The target is the bacterial addiction module toxin RelE.

Target sequence: MSLKLFRTKIFLKEYQKLSMNDQHYAKYVAYVTALLTNQPLPPEALDHPLKGNFQNYKEFHISGDLLVIYTIEENYLKLIRIGTHAQLFE

Starting nanobody sequence: QVQLQESGGGLVQAGGSLRLSCAASGQIFSIYDVGWFRQAPGKEREFVALIYLSVNGTYYADSVQGRFTISRDNAETTVYLQMNSLKPEDTAVYYCAALVFRPGAPLRIKAYWGQGTQVTVSS

The predicted pose of the binder on its target:
Amino acid sequence: MSLKLFRTKIFLKEYQKLSMNDQHYAKYVAYVTALLTNQPLPPEALDHPLKGNFQNYKEFHISGDLLVIYTIEENYLKLIRIGTHAQLFE
Amino acid sequence: QVQLQESGGGLVQAGGSLRLSCAASGQIFSIYDVGWFRQAPGKEREFVALIYLSVNGTYYADSVQGRFTISRDNAETTVYLQMNSLKPEDTAVYYCAALVFRPGAPLRIKAYWGQGTQVTVSS
Repeated sequence: MSLKLFRTKIFLKEYQKLSMNDQHYAKYVAYVTALLTNQPLPPEALDHPLKGNFQNYKEFHISGDLLVIYTIEENYLKLIRIGTHAQLFE
Repeated sequence: QVQLQESGGGLVQAGGSLRLSCAASGQIFSIYDVGWFRQAPGKEREFVALIYLSVNGTYYADSVQGRFTISRDNAETTVYLQMNSLKPEDTAVYYCAALVFRPGAPLRIKAYWGQGTQVTVSS
């Protein structure tokens, strides 16, 4: 049973700024698909909860510097933020 | 507000080692990760290494894998980059950076950067 996908407004804006190579894009697709189908991510993605008051959010890596922040609630996979460290600011 | 200060840079011969430090101060409770980045003259800033503070997971750029090690001290206010087997192409200004999460809808993120420390590797 698949989750429904929701992407925040800021996720969509951040995604538009990315320039993924083919390897990064393939991992992005594979990892989002795994999450949508309730499958675990591979260990190299280092999927884990955020710290402190943000523990209902989780994060995985596509590659070293490129990360995705998400949450799962009420049958939705919600993609919150995406980007490299240089790209993720207020 | 978070302040970051790098130290430990300098001049070293190829094959040598240096240990960089990134000291964080201020409202450090919300620091999610700390990364090292570098910028050589005329080049874009590039990722070097990252440590997640909640799970101690680490990642490295391919160019430094096996030579550099990122770690943190027991007080968890300082993050280190141990650089071994240094090469002239490692010459750059090294910056540390921290991501901080803030309350908001959706989740807010702020990046803080240090001022940088020069590393020069002579042949």

All structures and binding outcomes described here are computed predictions rather than measurements.

## Design 1: Leu99Ile/Arg108Lys

In the binder's CDR3, Leu99 rests against target His85 and Arg108 forms a salt bridge with target Glu90. Leu99Ile/Arg108Lys is predicted to strengthen binding greatly, and this design becomes the current lead. Ile99 packs against target Phe89, as does framework Phe37, while Lys108 touches Glu90 without the bridge. Better hydrophobic packing may be responsible, although neither mutation is tested alone.

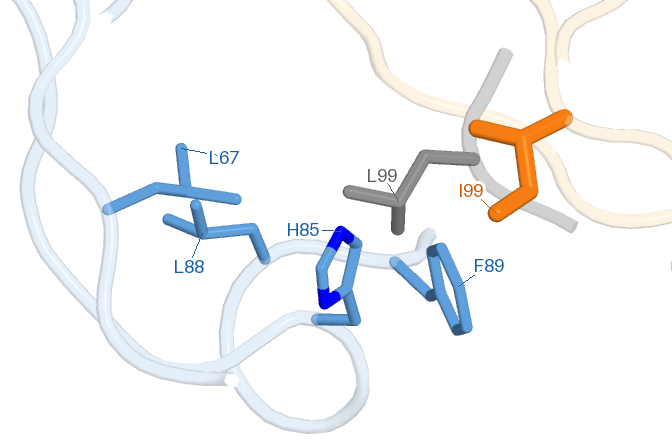
Leu99Ile near target His85 and Phe89, with the old side chain gray, the new one orange and target residues blue. Throughout, dashed lines are the polar contacts of just the one model drawn; some don't hold up in repeat predictions, and the text doesn't count them.

## Design 2: Leu107Pro

CDR3 Leu107 lies against target Phe54, Tyr57 and Ile69, and its backbone hydrogen-bonds to target Arg81. With Leu107Pro, predicted binding is much weaker than in the current lead. No reliable binding pose emerges, so contacts cannot explain the loss. Proline's rigid ring may be hard to accommodate in this version of the loop.

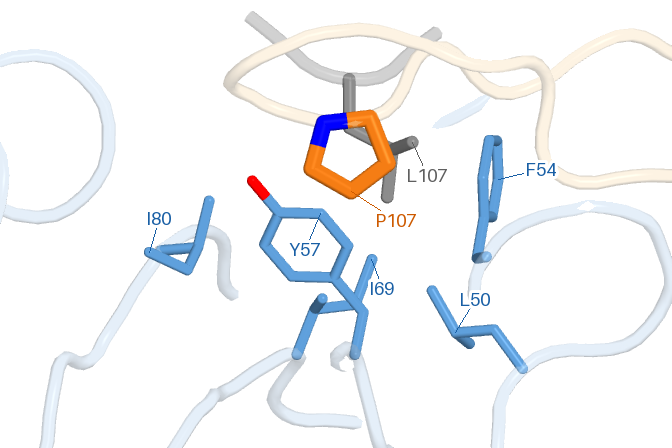
Leu107Pro with target Leu50, Phe54, Tyr57 and Ile69.

## Design 3: Leu107His

If histidine instead replaces Leu107 on the same target patch, the predicted result is severe impairment. Again the complex has no dependable arrangement. A polar imidazole is plausibly a poor match for this largely hydrophobic surface.

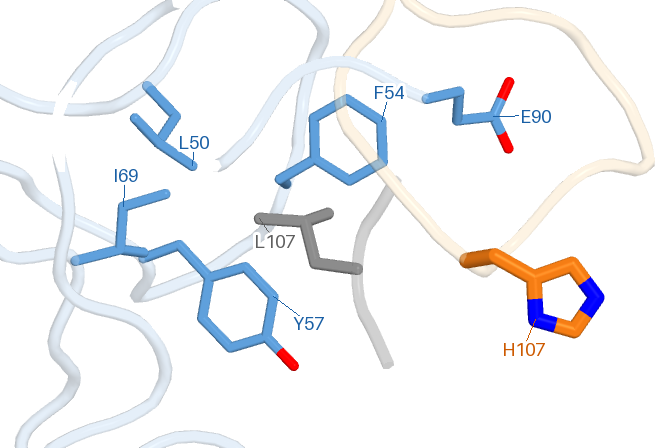
Leu107His laid onto the earlier design's pose, with target Phe54, Tyr57 and Ile69.

## Design 4: Asp33Ala/Ile99Lys/Lys108Gln

CDR1 Asp33 sits near the like-charged target Glu59, while binder Ile99 and Lys108 touch target Phe89 and Glu90, respectively. The triple mutation is predicted to weaken binding greatly. The binder cannot be placed reliably. Burying a lysine beside Phe89 could be costly, but that effect cannot be separated from the other two.

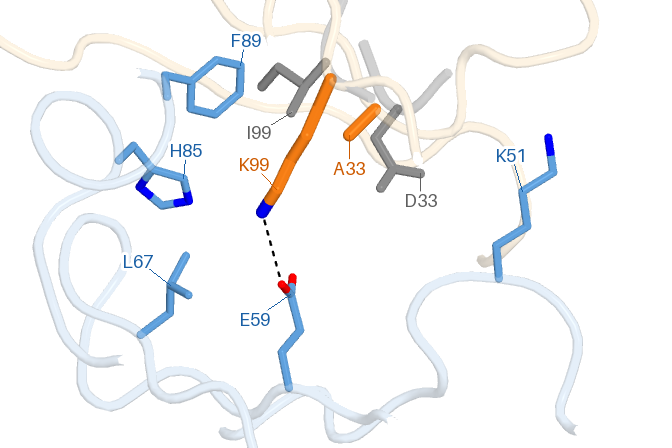
Ile99Lys and Asp33Ala with target Glu59, His85 and Phe89.

## Design 5: Tyr32Ser/Phe101Trp/Leu107Pro

CDR1 Tyr32 grazes target Lys51, CDR3 Phe101 meets target Leu50 and Phe54, and binder Leu107 covers target Phe54, Tyr57 and Ile69. With all three mutated, predicted binding improves, and this design becomes the current lead.

Ser32 contacts Lys51, and the larger Trp101 extends to Ile69. Pro107 trades Ile69 for target Leu50 and keeps the backbone hydrogen bond to target Arg81. Binder Arg102 also gains a salt bridge to target Glu90. Since proline alone is unfavorable, its effect appears to depend on its neighbors, perhaps because tryptophan covers the surface that leucine vacates.

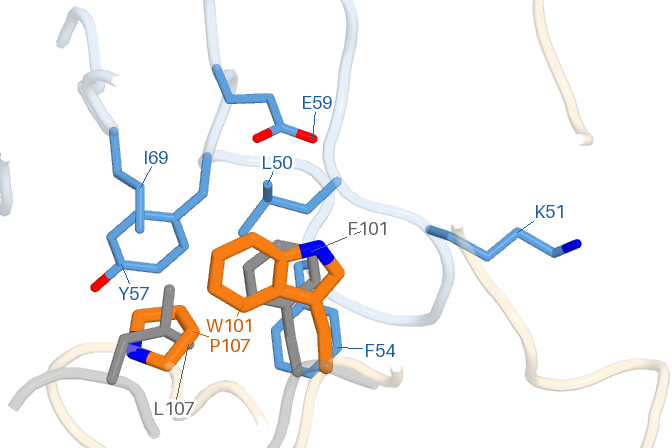
Leu107Pro and Phe101Trp with target Leu50, Phe54, Tyr57 and Ile69.

## Design 6: Ser32Arg/Asp33Asn

Binder Ser32 touches target Lys51, and Asp33 beside it hydrogen-bonds to target His85. If Ser32Arg/Asp33Asn is introduced, binding is expected to suffer greatly. Arg32 forms a salt bridge with target Glu59, but Asn33 scarcely reaches His85. Binder Phe29 loses its backbone hydrogen bond to Lys51, and binder Val55 leaves target Leu46 and His48. These losses may outweigh the new charge pair.

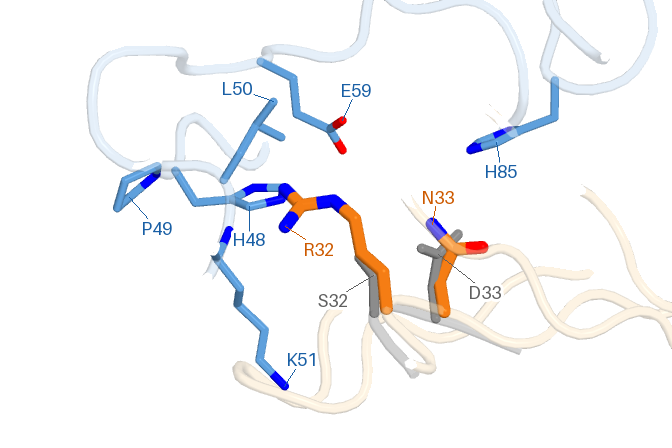
Ser32Arg/Asp33Asn with target Lys51, Glu59 and His85.

## Design 7: Asp33Lys

Binder Asp33, hydrogen-bonded to target His85, now has its charge reversed. Asp33Lys is predicted to strengthen binding greatly and is carried into the current lead. Lys33 keeps a hydrogen bond to His85, packs against it and forms a salt bridge with target Glu59. The likely benefit is that a long, positive side chain complements an acidic site that aspartate would repel.

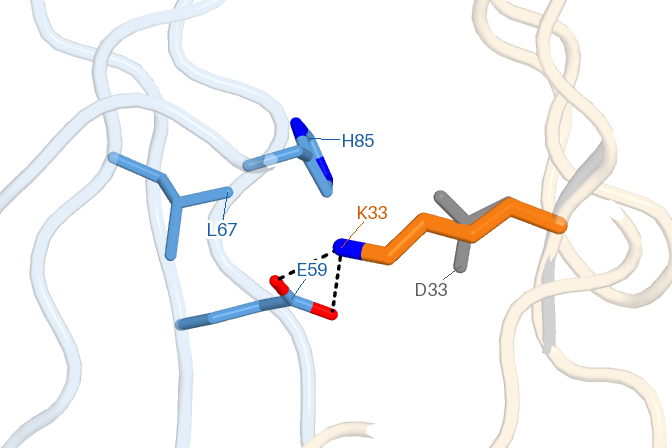
Asp33Lys with target Glu59, Leu67 and His85.

## Design 8: Lys33Ala/Trp101Tyr

Binder Lys33 engages target Glu59 and His85, while binder Trp101 covers target Leu50, Phe54 and Ile69. With Lys33Ala/Trp101Tyr, modelled binding falls far below the current lead. No trustworthy pose is found. Alanine cannot form the salt bridge and tyrosine offers less hydrophobic surface, so either may contribute.

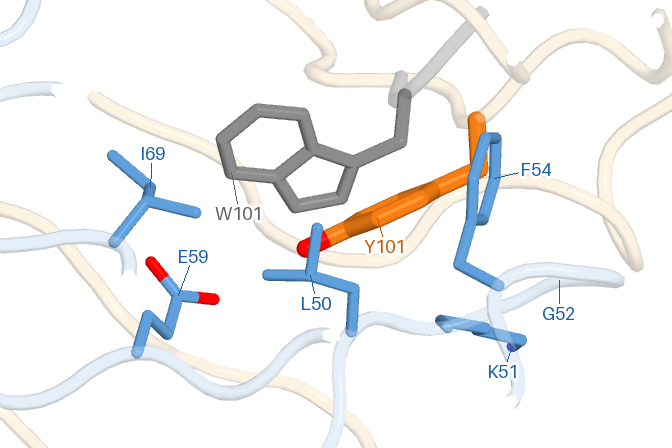
Trp101Tyr laid onto the earlier design's pose, with target Leu50, Phe54 and Ile69.

## Design 9: Tyr59Phe/Pro103Ser/Lys110Tyr

CDR2 Tyr59 hydrogen-bonds to the backbone of target Glu44 and lies against target Leu46, His61 and Gly64. In CDR3, Pro103 brushes target Phe54, and Lys110 skims target Phe89 and Glu90. If all three are mutated, the prediction is essentially no change, and the current lead stays.

Phe59 keeps the packing without the hydrogen bond, Ser103 remains peripheral and Tyr110 rests on Glu90. Binder Pro107 loses its bond to target Arg81. The ring at binder position 59 seems more important than its hydroxyl, though compensation among the mutations is possible.

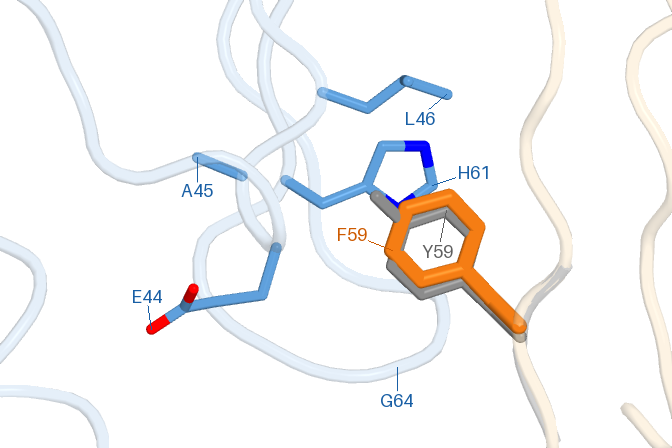
Tyr59Phe with target Glu44, Leu46, His61 and Gly64.

## Design 10: Ser32Tyr/Tyr52His

Binder Ser32 only grazes target Lys51 and Glu59. CDR2 Tyr52 packs against target Leu46, His48, Glu59 and His61, hydrogen-bonding to the last two. Ser32Tyr/Tyr52His is predicted to weaken binding greatly. Tyr32 contacts Lys51, and His52 hydrogen-bonds to His48 and His61 but loses Leu46 and Glu59. Binder Trp101 also leaves target Ile69. Histidine may be too short for its site, and added bulk at position 32 may displace neighboring residues.

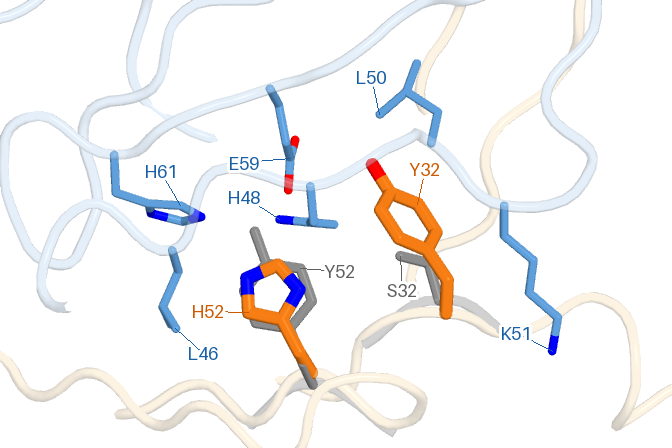
Tyr52His and Ser32Tyr with target His48, Lys51, Glu59 and His61.

## Design 11: Asn56Glu

CDR2 Asn56 makes only glancing contact with target Leu46. With Asn56Glu, predicted binding is about level with the current lead, which is retained. Glu56 is equally marginal, probably too peripheral for its charge to matter.

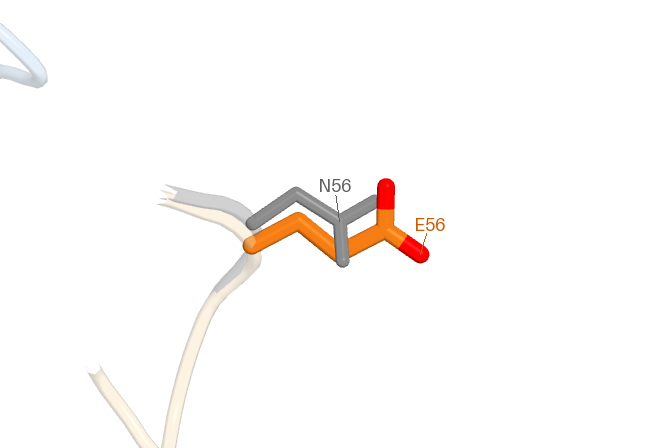
Asn56Glu, with no target residue close enough to be drawn.

## Design 12: Tyr52Leu/Lys108Arg

Binder Tyr52 hydrogen-bonds to target Glu59 and His61, and binder Lys108 now forms a salt bridge with target Glu90. If Tyr52Leu/Lys108Arg is introduced, the expected result is weaker binding. Arg108 preserves the bridge, while Leu52 packs against target Leu46, His48 and His61 but loses both hydrogen bonds. The missing tyrosine is therefore the likelier cause, although it is not tested separately.

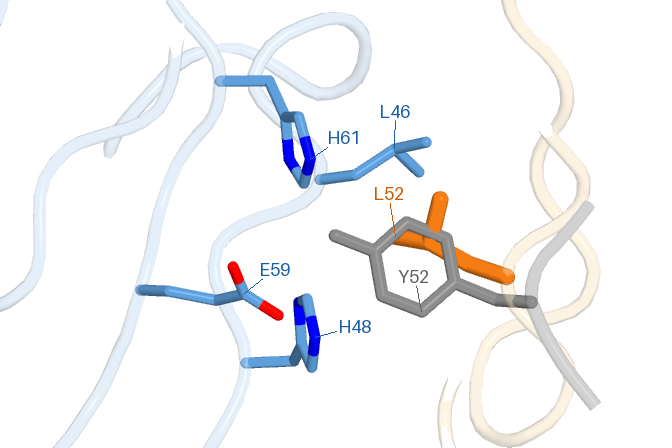
Tyr52Leu with target Leu46, His48, Glu59 and His61.

## Design 13: Lys33Ala/Trp101Val

Binder Lys33 pairs with target Glu59, and binder Trp101 spans target Leu50, Phe54 and Ile69. Lys33Ala/Trp101Val is predicted to weaken binding greatly. No pose is certain enough to interpret. Losing both charge and hydrophobic bulk is a plausible cause, but because design 8 also contains Lys33Ala, neither design shows that tryptophan itself is required.

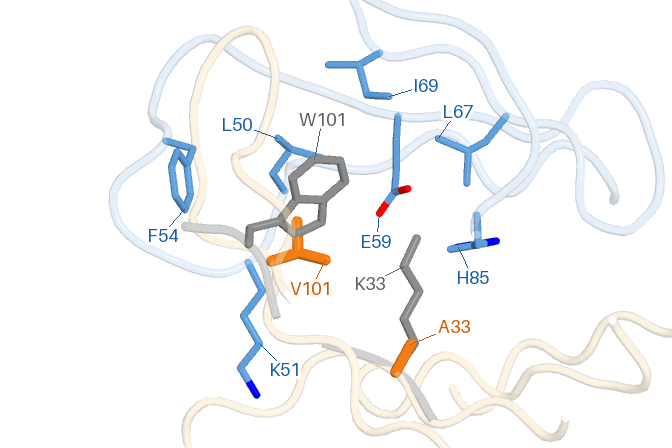
Trp101Val and Lys33Ala laid onto the earlier design's pose, with target Phe54, Glu59, Ile69 and His85.

## Design 14: Gly57Asn/Arg102Lys/Pro107Tyr

CDR2 Gly57 lightly touches target Leu46, CDR3 Arg102 skims target Phe54 and Glu90, and binder Pro107 sits against target Leu50, Phe54 and Tyr57. With these mutations, predicted binding is far weaker than in the current lead. Asn57 packs against Leu46, and Lys102 makes no lasting contact. Tyr107 keeps Tyr57 but exchanges target Leu50 and Phe54 for Ile69 and Ile80, suggesting that its large ring does not fit where proline sits.

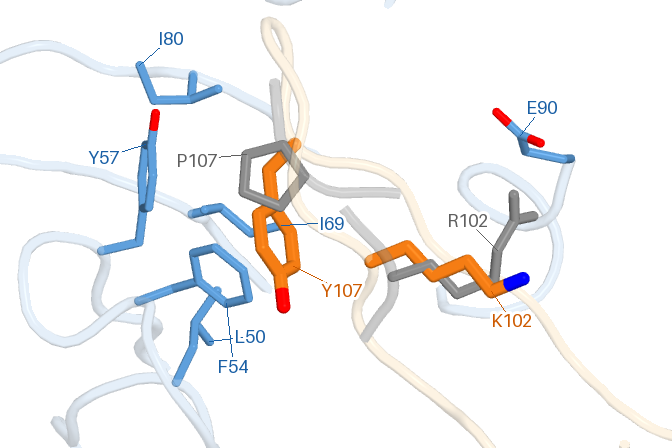
Pro107Tyr and Arg102Lys with target Phe54, Tyr57, Ile80 and Glu90.

## Design 15: Ile99Val/Pro106Tyr/Lys108Tyr

Within CDR3, Ile99 contacts target His85 and Phe89, Pro106 meets target Ile10, Ile80 and Arg81, and Lys108 pairs with target Glu90. If all three are replaced, the prediction is a large impairment. Val99 loses steady contact, Tyr106 trades Arg81 for target Thr8, and Tyr108 touches Glu90 without a salt bridge. Lost packing and lost charge pairing may both contribute.

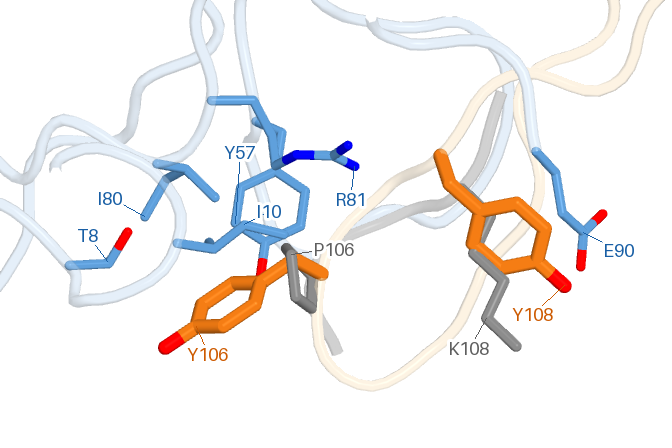
Pro106Tyr and Lys108Tyr with target Thr8, Ile10, Arg81 and Glu90.

## Design 16: Lys33Tyr/Tyr59Leu

Binder Lys33 links target Glu59 and His85, while binder Tyr59 engages target Glu44, Leu46, His61 and Gly64. Lys33Tyr/Tyr59Leu is predicted to weaken binding greatly. Neither new residue holds a consistent target contact, which suggests that removing the salt bridge and the aromatic packing together unseats the binder.

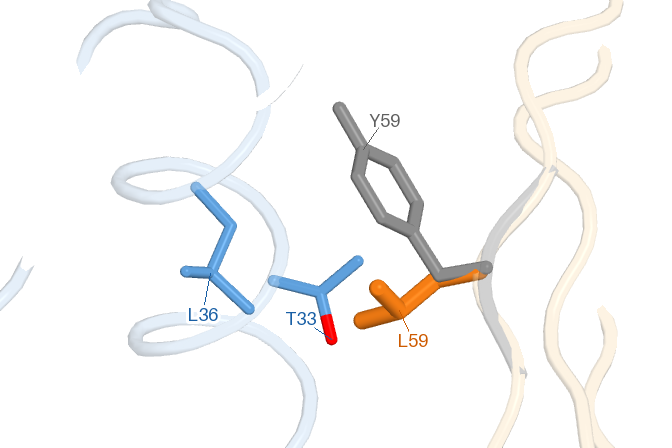
Tyr59Leu with the old binder laid onto the new pose, near target Thr33 and Leu36.

## Design 17: Tyr52Arg/Asn56Gly/Pro107Leu

Binder Tyr52 contacts target Leu46, His48, Glu59 and His61, binder Asn56 grazes Leu46, and binder Pro107 meets target Leu50, Phe54 and Tyr57. With the triple mutation, computed binding drops far below the current lead. Arg52 gains a salt bridge to Glu59 but loses Leu46 and His61, Gly56 has no stable contact, and Leu107 misses target Leu50. As in design 6, a new charge pair apparently cannot offset the contacts lost.

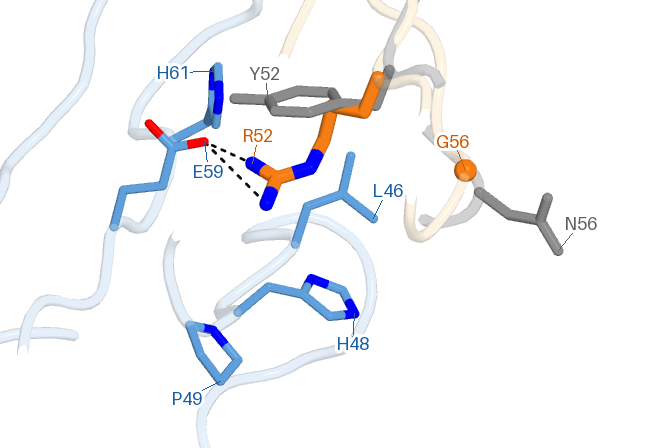
Tyr52Arg and Asn56Gly with target Leu46, His48, Glu59 and His61.

## Design 18: Tyr59His

Binder Tyr59 rests on target Leu46, His61 and Gly64 and hydrogen-bonds to the target Glu44 backbone. If Tyr59His is introduced, binding is predicted to weaken. His59 keeps the packing partners but loses the hydrogen bond, and binder Lys33 and Ile99 no longer pack against target His85. Because phenylalanine lacks the same bond in design 9 without an overall penalty, histidine's smaller, more polar ring is the likelier explanation.

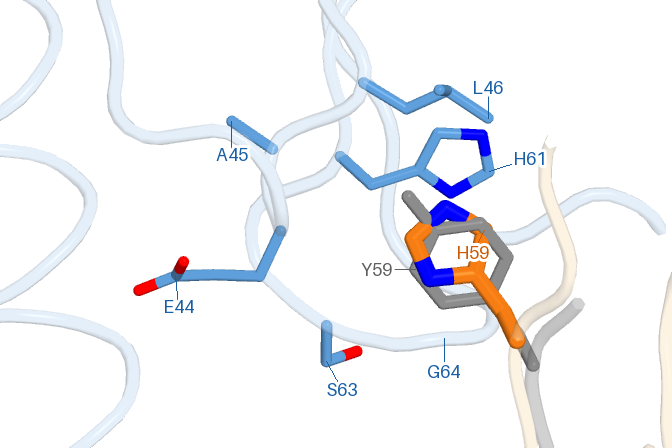
Tyr59His with target Glu44, Leu46, His61 and Gly64.

## What RelE wants from a binder

The best design overall is design 7, which carries Tyr32Ser/Asp33Lys/Leu99Ile/Phe101Trp/Leu107Pro/Arg108Lys and is predicted to bind far better than the starting nanobody.

Final sequence: QVQLQESGGGLVQAGGSLRLSCAASGQIFSISKVGWFRQAPGKEREFVALIYLSVNGTYYADSVQGRFTISRDNAETTVYLQMNSLKPEDTAVYYCAAIVWRPGAPPKIKAYWGQGTQVTVSS

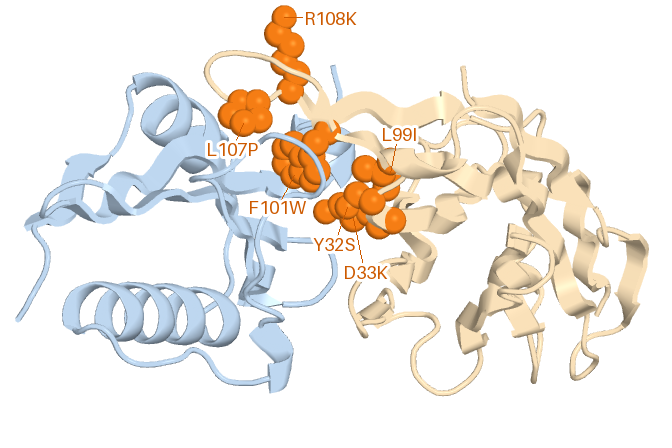
The final complex, with the target pale blue, the binder pale orange and side chains that differ from the start as orange spheres.

The predictions favor lysine at binder position 33, where it reaches target Glu59 and His85; this is the only gain traced to a single mutation. In CDR2, they favor Tyr52, which combines packing with hydrogen bonds to target Glu59 and His61, and tyrosine or probably phenylalanine at position 59, against target Leu46, His61 and Gly64.

In CDR3, they favor Trp101 and Pro107, introduced together with CDR1 Ser32, over the hydrophobic patch around target Phe54. The preferred loop also places Ile99 against target His85 and Phe89, Pro106 against target Ile10 and Ile80, and a positive side chain at position 108 beside target Glu90. Binder positions 56, 103 and 110 appear more permissive.

The predictions disfavor histidine at binder positions 59 and 107, and Pro107 without its accompanying mutations. They also disfavor every tested combination that replaces Lys33 or Tyr52, as well as new salt bridges that come at the expense of established packing and hydrogen bonds.